Mutating a minibinder against a Metallibacterium dehydratase

The target was a dehydratase from Metallibacterium, possibly a single domain of it, and the starting design was a minibinder of 92 residues. All structures and binding outcomes described here were computed, and none was measured.

Target sequence: MSAQVLRSTLCVAPTHACLAGHFPGRPLVPAVLLLDALAGLLETRGQRMLGLSEAKFLAPLLPGEHAALEIVAIDAAQWRFHIIRADTLIACGRVRVAPA

Starting design: RKVYEATIGGIIKYSYEDDGSLTVEVDNRRIEARIEEYEDPEDNSIEYRVYNGDELVMKIRVYPDIMSIRSFVDMMVKQLFKIIFGALSRVQ

Here is the predicted structure of the unmutated complex.
């Protein structure tokens, strides 16, 4: 069978402190929070993130929106990830890993 | 010439220069990295390549209005420290 996709969800409250100054009048979820969620999900699989082989940031995520974070192992050294809001791809790429 | 110079959380000091040089300091630890920028006007995007020495650590493509260059640099500083030292999330 195909490789198992692991999923987590991410939603940043409109009152979250990270939104101050990012950006006044147009709050957007900072990409660092997306990467922190990715790192956390990888850690549940015993993996430590070493770098981003390739990543694309395609669309913004707004406060209150729910995004699915999905990861799939490619091999022992790399995982693929997708961050998806409903039908919109927010970010995707490949991450290099090593045992935590 | 310095484009940005900042301290993140009172802990991580960095300077980013117009030649792409990025220096990150935490206590007695120092990372000297380089960010290369490649505009793709047909795709309306920018590809950033982040190097630690000769090693490509991150390659990231960003489409318009998703993050500012300051936010990108802040993100890169935090990720570089975490990747190289594994200690960025060690909060007292």
């Amino acid at each position: 069978m195909s490789a198992q996709v692991l999923r987590s969800t991410l939603c940043v409250a409109p009152t979250h402190a990270c939104l101050a100054g990012h950006f006044p009048g147009r709050p957007l979820v900072p990409a660092v929070l997306l990467l922190d969620a990715l790192a956390g999900l990888l850690e549940t699989r015993g993996q430590r993130m070493l770098g981003l082989s390739e990543a694309k940031f395609l669309a913004p995520l707004l406060p209150g929106e729910h995004a699915a974070l999905e990861i799939v192992a490619i091999d022992a050294a790399q995982w693929r990830f997708h961050i998806i809001r409903a039908d919109t791809l927010i970010a995707c790429g490949r991450v290099r890993v090593a045992p935590a | 010439r310095k484009v940005y110079e900042a301290t993140i959380g009172g802990i991580i000091k960095y300077s980013y220069e117009d030649d792409g040089s990025l220096t990150v300091e935490v206590d007695n630890r120092r990372i000297e990295a380089r960010i290369e920028e490649y505009e793709d006007p047909e795709d309306n995007s920018i590809e950033y390549r982040v190097y630690n020495g000769d090693e490509l650590v991150m390659k990231i493509r960003v489409y318009p209005d998703i993050m500012s260059i300051r936010s990108f640099v802040d993100m890169m500083v935090k990720q570089l420290f975490k990747i190289i030292f594994g200690a960025l999330s060690r909060v007292q």

The binder laid its sixth strand alongside a target strand. Binder Val57, Lys59, Arg61 and the loop residue Tyr63 made backbone hydrogen bonds along target Leu52, Ala55 and Phe57. Just beyond them, binder Ile66 rested against target Phe57 through Pro60, and binder Met67 also touched Phe57.

The binder's helix supplied the other side of the interface. Its Met75, Lys78 and Gln79 covered target Ala31, Val32 and Leu35, its Lys82 formed a salt bridge with target Asp36, and its Ile83 met target Leu50. Each step mutated the best design so far, called the incumbent, and was judged against it.

Step 1. Mutating binder lysine 82 to methionine gave a far poorer predicted binder. The lysine had paired with target Asp36, which uncharged methionine cannot do, and the variant could not be placed with confidence. That charge pair may have mattered in the starting arrangement.

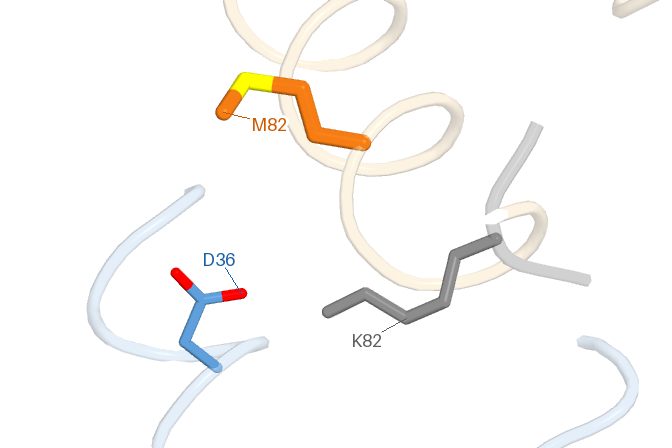
Lysine 82 to methionine near target Asp36, with the old side chain gray, the new one orange and target residues blue. Here and below, any dashes link polar atoms that lie close in one sampled model; only those that persist from model to model count as bonds in the text.

Step 2. Changing binder serine 68 to isoleucine left the prediction about level. This loop position traded target Phe23 for Ala59 and Pro60, while binder Phe72 replaced Ile66 and Met67 against target Phe57. The gains and losses may have cancelled, and the mutation was not kept.

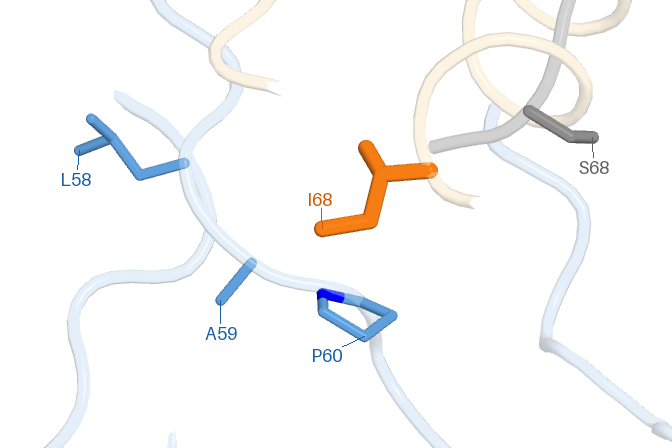
Serine 68 to isoleucine, with target Leu58, Ala59 and Pro60.

Step 3. With binder valine 57 changed to glutamate, the design came out behind in the prediction. Valine had bonded to target Leu52 through its backbone, and no reliable pose emerged for the variant. Glutamate favors strands less than valine does, which may have loosened the pairing.

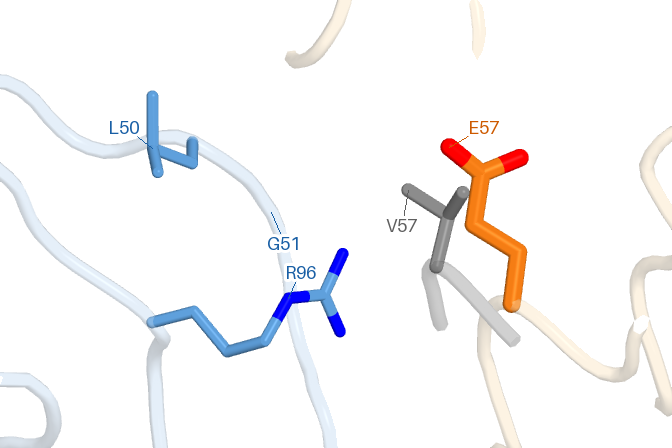
Valine 57 to glutamate, with target Leu50, Gly51 and Arg96.

Step 4. Binder lysine 59 to tryptophan and isoleucine 60 to tyrosine together weakened predicted binding. Both sat in the paired strand, the lysine against target Glu54 and the isoleucine against target Leu52 and Phe57. The new pose was uncertain. Two large rings may have crowded the strand, but neither could be blamed alone.

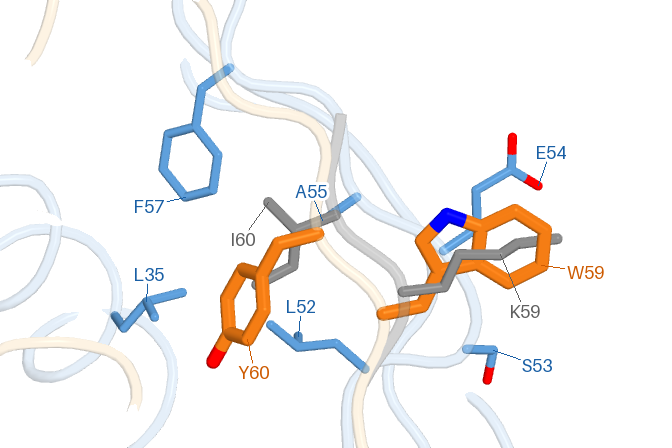
Lysine 59 to tryptophan and isoleucine 60 to tyrosine, with target Leu52, Glu54 and Phe57.

Step 5. The mutation of binder isoleucine 60 to leucine made a poorer predicted binder. Its packing against target Leu52 and Phe57 gave way to an uncertain placement. Since both side chains are hydrophobic and equal in size, the position probably depended on isoleucine's shape or its preference for strands.

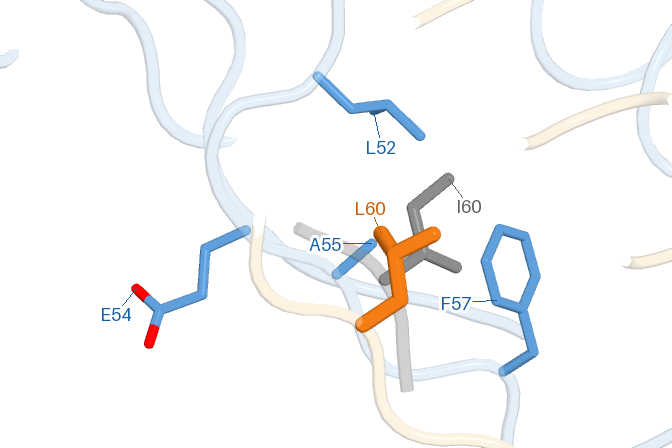
Isoleucine 60 to leucine, with target Leu52, Ala55 and Phe57.

Step 6. A variant taking binder serine 71 to methionine and methionine 75 to valine was predicted to bind more weakly. In the helix, the serine had hydrogen bonded to target His22 and the methionine had reached target Ala31 and Leu35. Losing either the hydroxyl or that reach could have hurt, but there was no dependable pose to consult.

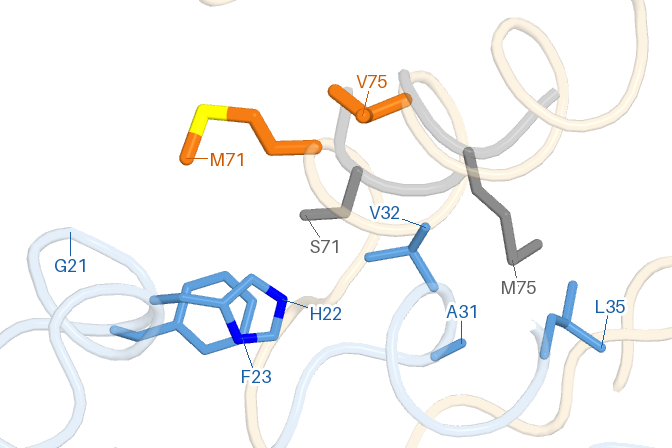
Serine 71 to methionine and methionine 75 to valine, with target His22, Ala31 and Leu35.

Step 7. Changing binder isoleucine 66 to aspartate put the design far behind in the prediction. The isoleucine had covered target Phe57, Leu58, Ala59 and Pro60, all nonpolar. The model found no convincing placement, plausibly because burying a charge on such a patch is costly.

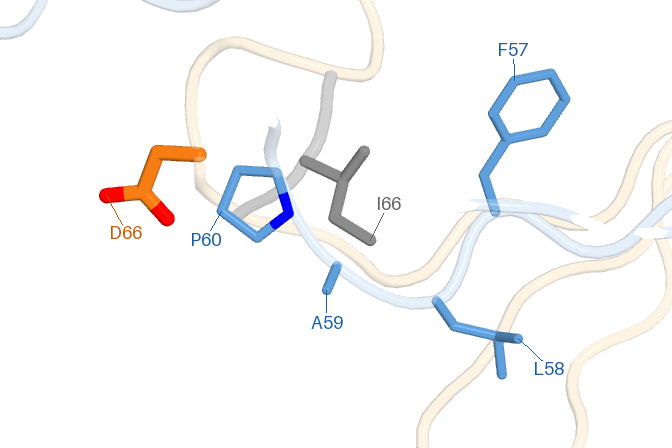
Isoleucine 66 to aspartate, with target Phe57 through Pro60.

Step 8. Binder valine 62 to tyrosine, combined with isoleucine 83 to valine, made binding far less likely by the model. The strand valine had only grazed target Phe57, while the helix isoleucine had leaned on target Leu50. With two mutations and a doubtful pose, the effects of added bulk and shortened reach could not be separated.

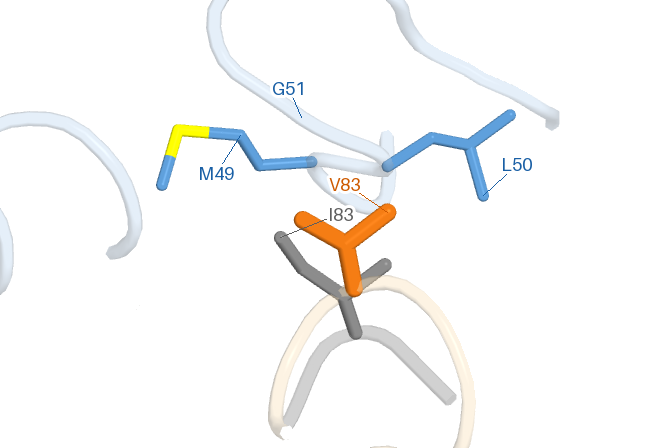
Isoleucine 83 to valine, with target Met49, Leu50 and Gly51.

Step 9. Mutating binder valine 62 to isoleucine made little difference to predicted binding. Both side chains only brushed target Phe57, so the extra carbon apparently found nothing useful to cover. The starting design remained the incumbent.

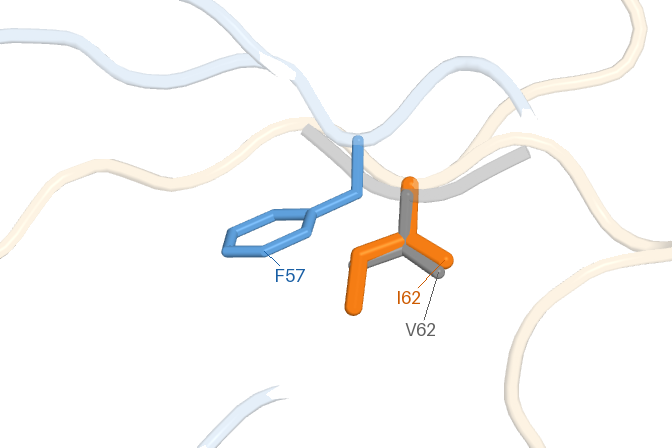
Valine 62 to isoleucine, with target Phe57.

Step 10. Binder threonine 23 to valine came out about even in the prediction and was not kept. This position in the third strand had no lasting contact with the target before or after, consistent with an exchange of similar shapes away from the interface.

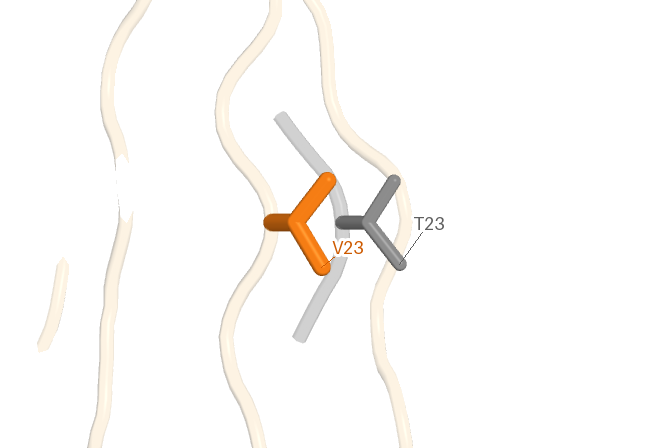
Threonine 23 to valine, with no target residue close enough to draw.

Step 11. Changing binder isoleucine 35 to valine produced a better predicted binder, which became the incumbent. Neither residue, in the fourth strand, held any contact with the target. Elsewhere, binder Lys59 gained a salt bridge with target Glu54, binder Gln79 and Ile83 reached target Leu52 and Arg96 respectively, and binder Ile60 left Leu52. The smaller side chain may have let the binder settle differently, though the contacts did not show how.

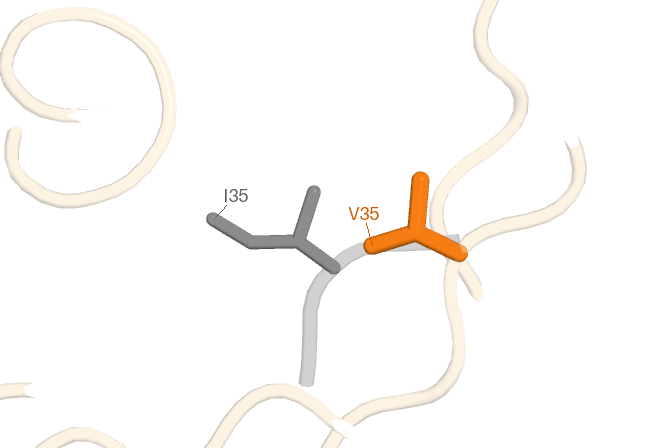
Isoleucine 35 to valine, with no target residue near enough to show.

Step 12. Binder serine 68 to aspartate and serine 71 to glycine left the design behind the new incumbent in the prediction. Aspartate still met target Phe23, but glycine lost a faint contact with target His22. The strand pairing also shifted: binder Val57 and Lys59 returned to target Leu52, giving up bonds to target Arg96, Ser53 and Glu54. That shift, or glycine's tendency to loosen a helix, may have contributed.

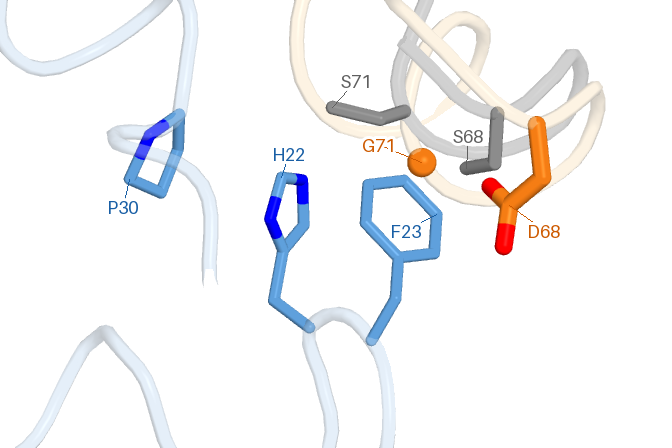
Serine 68 to aspartate and serine 71 to glycine, with target His22, Phe23 and Pro30.

Step 13. With binder isoleucine 66 mutated to valine, the design was predicted to bind far more tightly and took over as incumbent. Valine kept target Phe57, Leu58 and Ala59 while letting go of Pro60. A smaller nonpolar residue may have seated the loop more comfortably, but the contacts alone did not explain so large a gain.

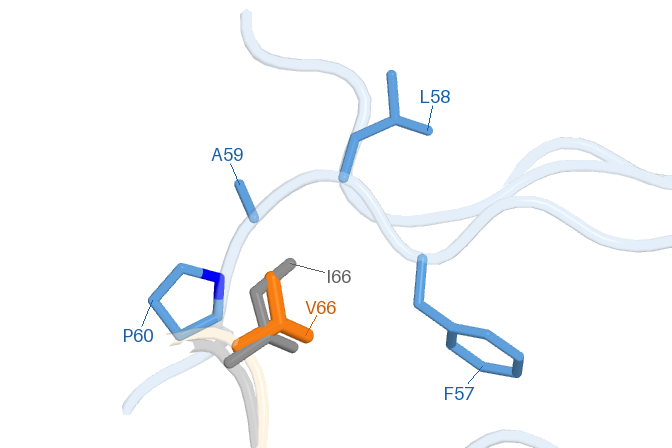
Isoleucine 66 to valine, with target Phe57 through Pro60.

Step 14. Mutating binder aspartate 65 to glycine left predicted binding essentially unchanged. Either loop residue only skimmed target Leu28 and Pro60. Some contacts elsewhere disappeared, including the salt bridge from binder Lys59 to target Glu54, which suggested that this pair was dispensable. The aspartate stayed.

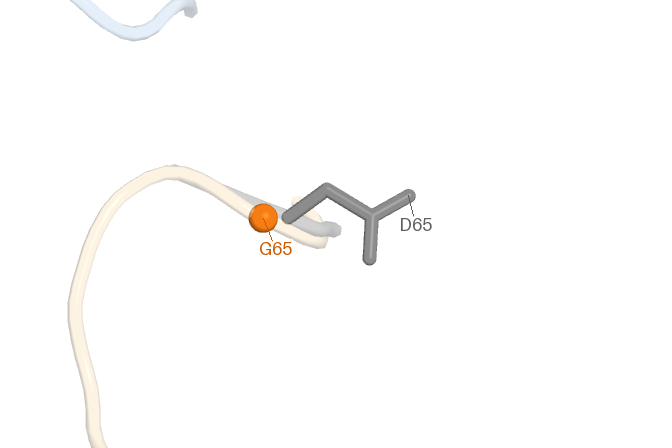
Aspartate 65 to glycine, with no target residue within drawing range.

Step 15. Binder methionine 75 to tryptophan yielded a much poorer predicted binder. Methionine had touched target Leu35 and Phe57, whereas tryptophan met Val32, Leu35 and Leu52. One helical turn away, binder Gln79 lost its packing on target Leu35 and Leu52 and its hydrogen bond to the latter. The bulky ring appeared to have displaced a useful neighbor.

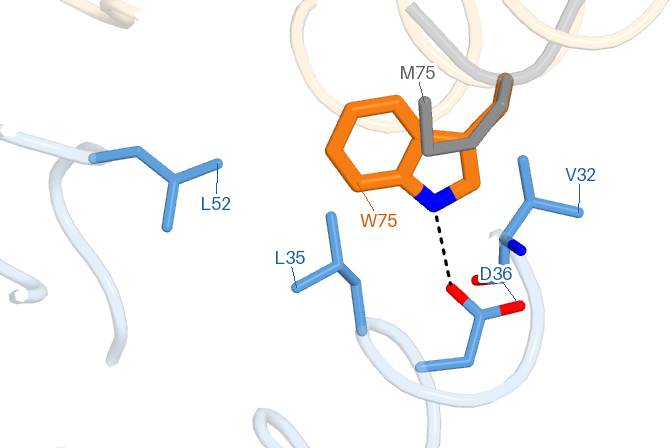
Methionine 75 to tryptophan, with target Val32, Leu35 and Leu52.

Step 16. Changing binder tyrosine 63 to glutamine roughly tied with the incumbent in the prediction and was not carried forward. Glutamine preserved the backbone bond to target Phe57 and the contact with target Leu58, while binder Val62 took over the packing against Phe57. The aromatic ring therefore seemed unnecessary here.

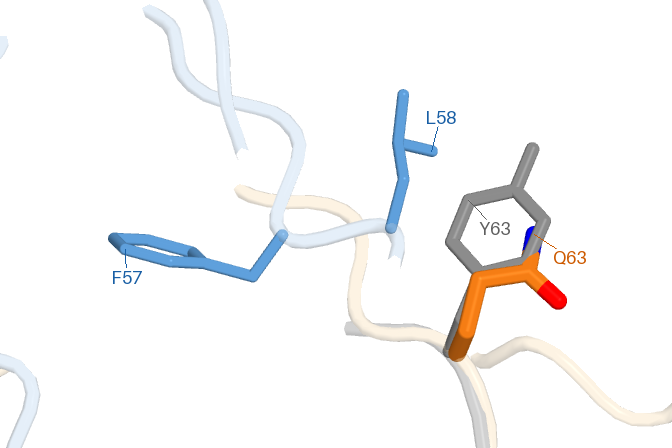
Tyrosine 63 to glutamine, with target Phe57 and Leu58.

Step 17. The mutation of binder arginine 61 to glutamate made the design much less likely to bind, by the model. Glutamate kept the backbone bond to target Ala55 and lay against target Lys56, but lost the bond to target Phe57. Binder Ile83 also left target Arg96. Frayed strand pairing may have outweighed any attraction to the lysine.

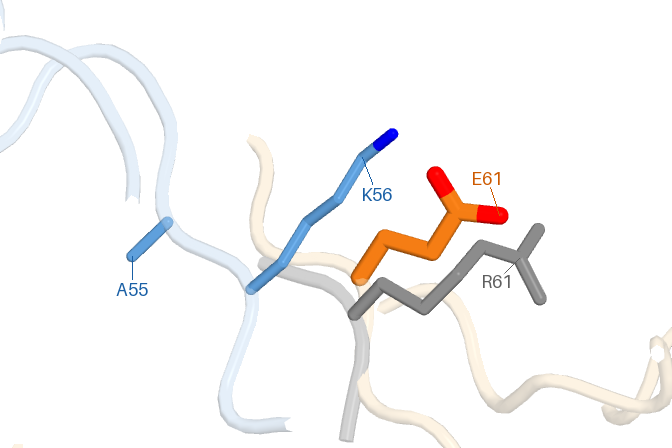
Arginine 61 to glutamate, with target Ala55 and Lys56.

Step 18. Binder glutamine 79 to isoleucine fell far behind in the prediction. From the helix, glutamine had packed against target Leu35 and Leu52 and hydrogen bonded to the Leu52 backbone. Isoleucine's side chain cannot form that bond, a plausible cause, although the variant had no trustworthy pose.

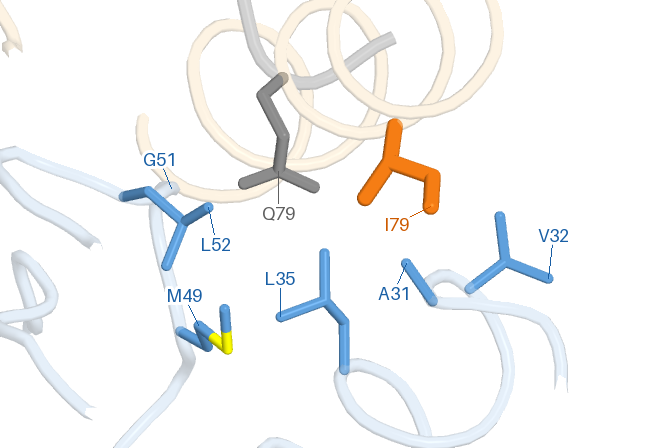
Glutamine 79 to isoleucine, with target Leu35, Gly51 and Leu52.

Step 19. Binder lysine 82 to leucine and isoleucine 83 to arginine together came out ahead in the prediction, and both were kept. Lysine had by then only grazed target Leu50, whereas leucine lay against Leu50 and Gly51. Arginine stayed on target Arg96, added Gly51 and Leu52, and hydrogen bonded to the Leu52 backbone. Binder Met58 gained target Ser53, while binder Val57 lost its bond to Arg96. The added contacts apparently outweighed repulsion between the two arginines, but neither mutation was tested alone.

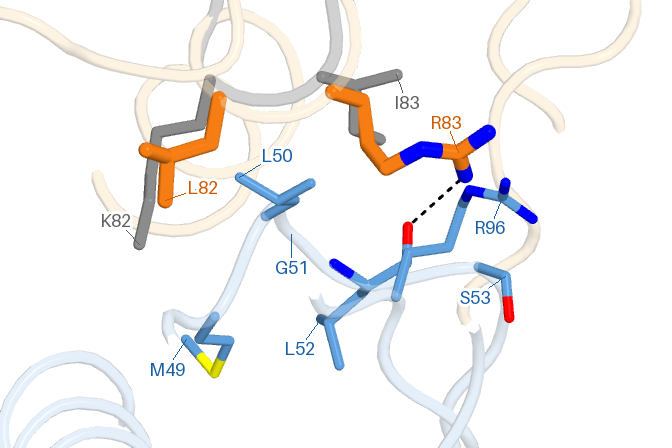
Lysine 82 to leucine and isoleucine 83 to arginine, with target Leu50, Gly51, Leu52 and Arg96.

The best design overall carried isoleucine 35 to valine, isoleucine 66 to valine, lysine 82 to leucine and isoleucine 83 to arginine. It was a far better predicted binder than the start, and its interface was modelled with confidence.

Final design: RKVYEATIGGIIKYSYEDDGSLTVEVDNRRIEARVEEYEDPEDNSIEYRVYNGDELVMKIRVYPDVMSIRSFVDMMVKQLFLRIFGALSRVQ

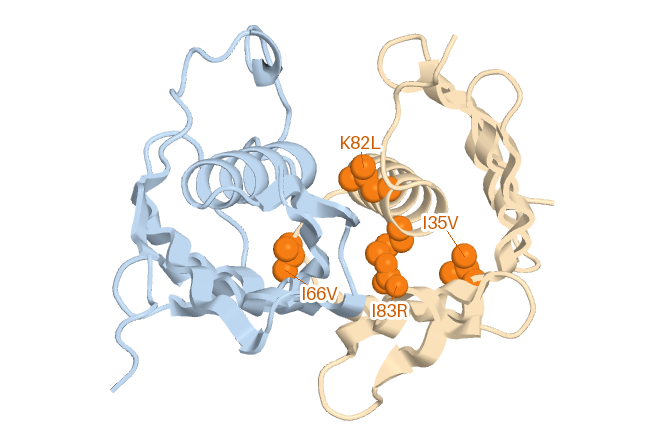
The final complex, with the target pale blue, the binder pale orange and the mutated side chains as orange spheres.

Against this target, the predictions favored backbone pairing from binder positions 59, 61 and 63 to target Ser53, Ala55 and Phe57. They preferred isoleucine to leucine at binder position 60 and arginine to glutamate at 61, while 63 accepted tyrosine or glutamine. The nonpolar patch around target Phe57 suited a small hydrophobic residue at binder position 66. Away from the interface, valine was preferred at binder position 35.

On the binder's helix, the predictions favored flexible Met75, hydrogen-bonding Gln79, and the pair of nonpolar Leu82 and long, polar Arg83 over target Leu50 through Leu52. They disfavored acidic residues at binder positions 57, 61 and 66, large rings at 59 and 60 together, tryptophan at 75, and isoleucine in place of the glutamine that reached the target's backbone.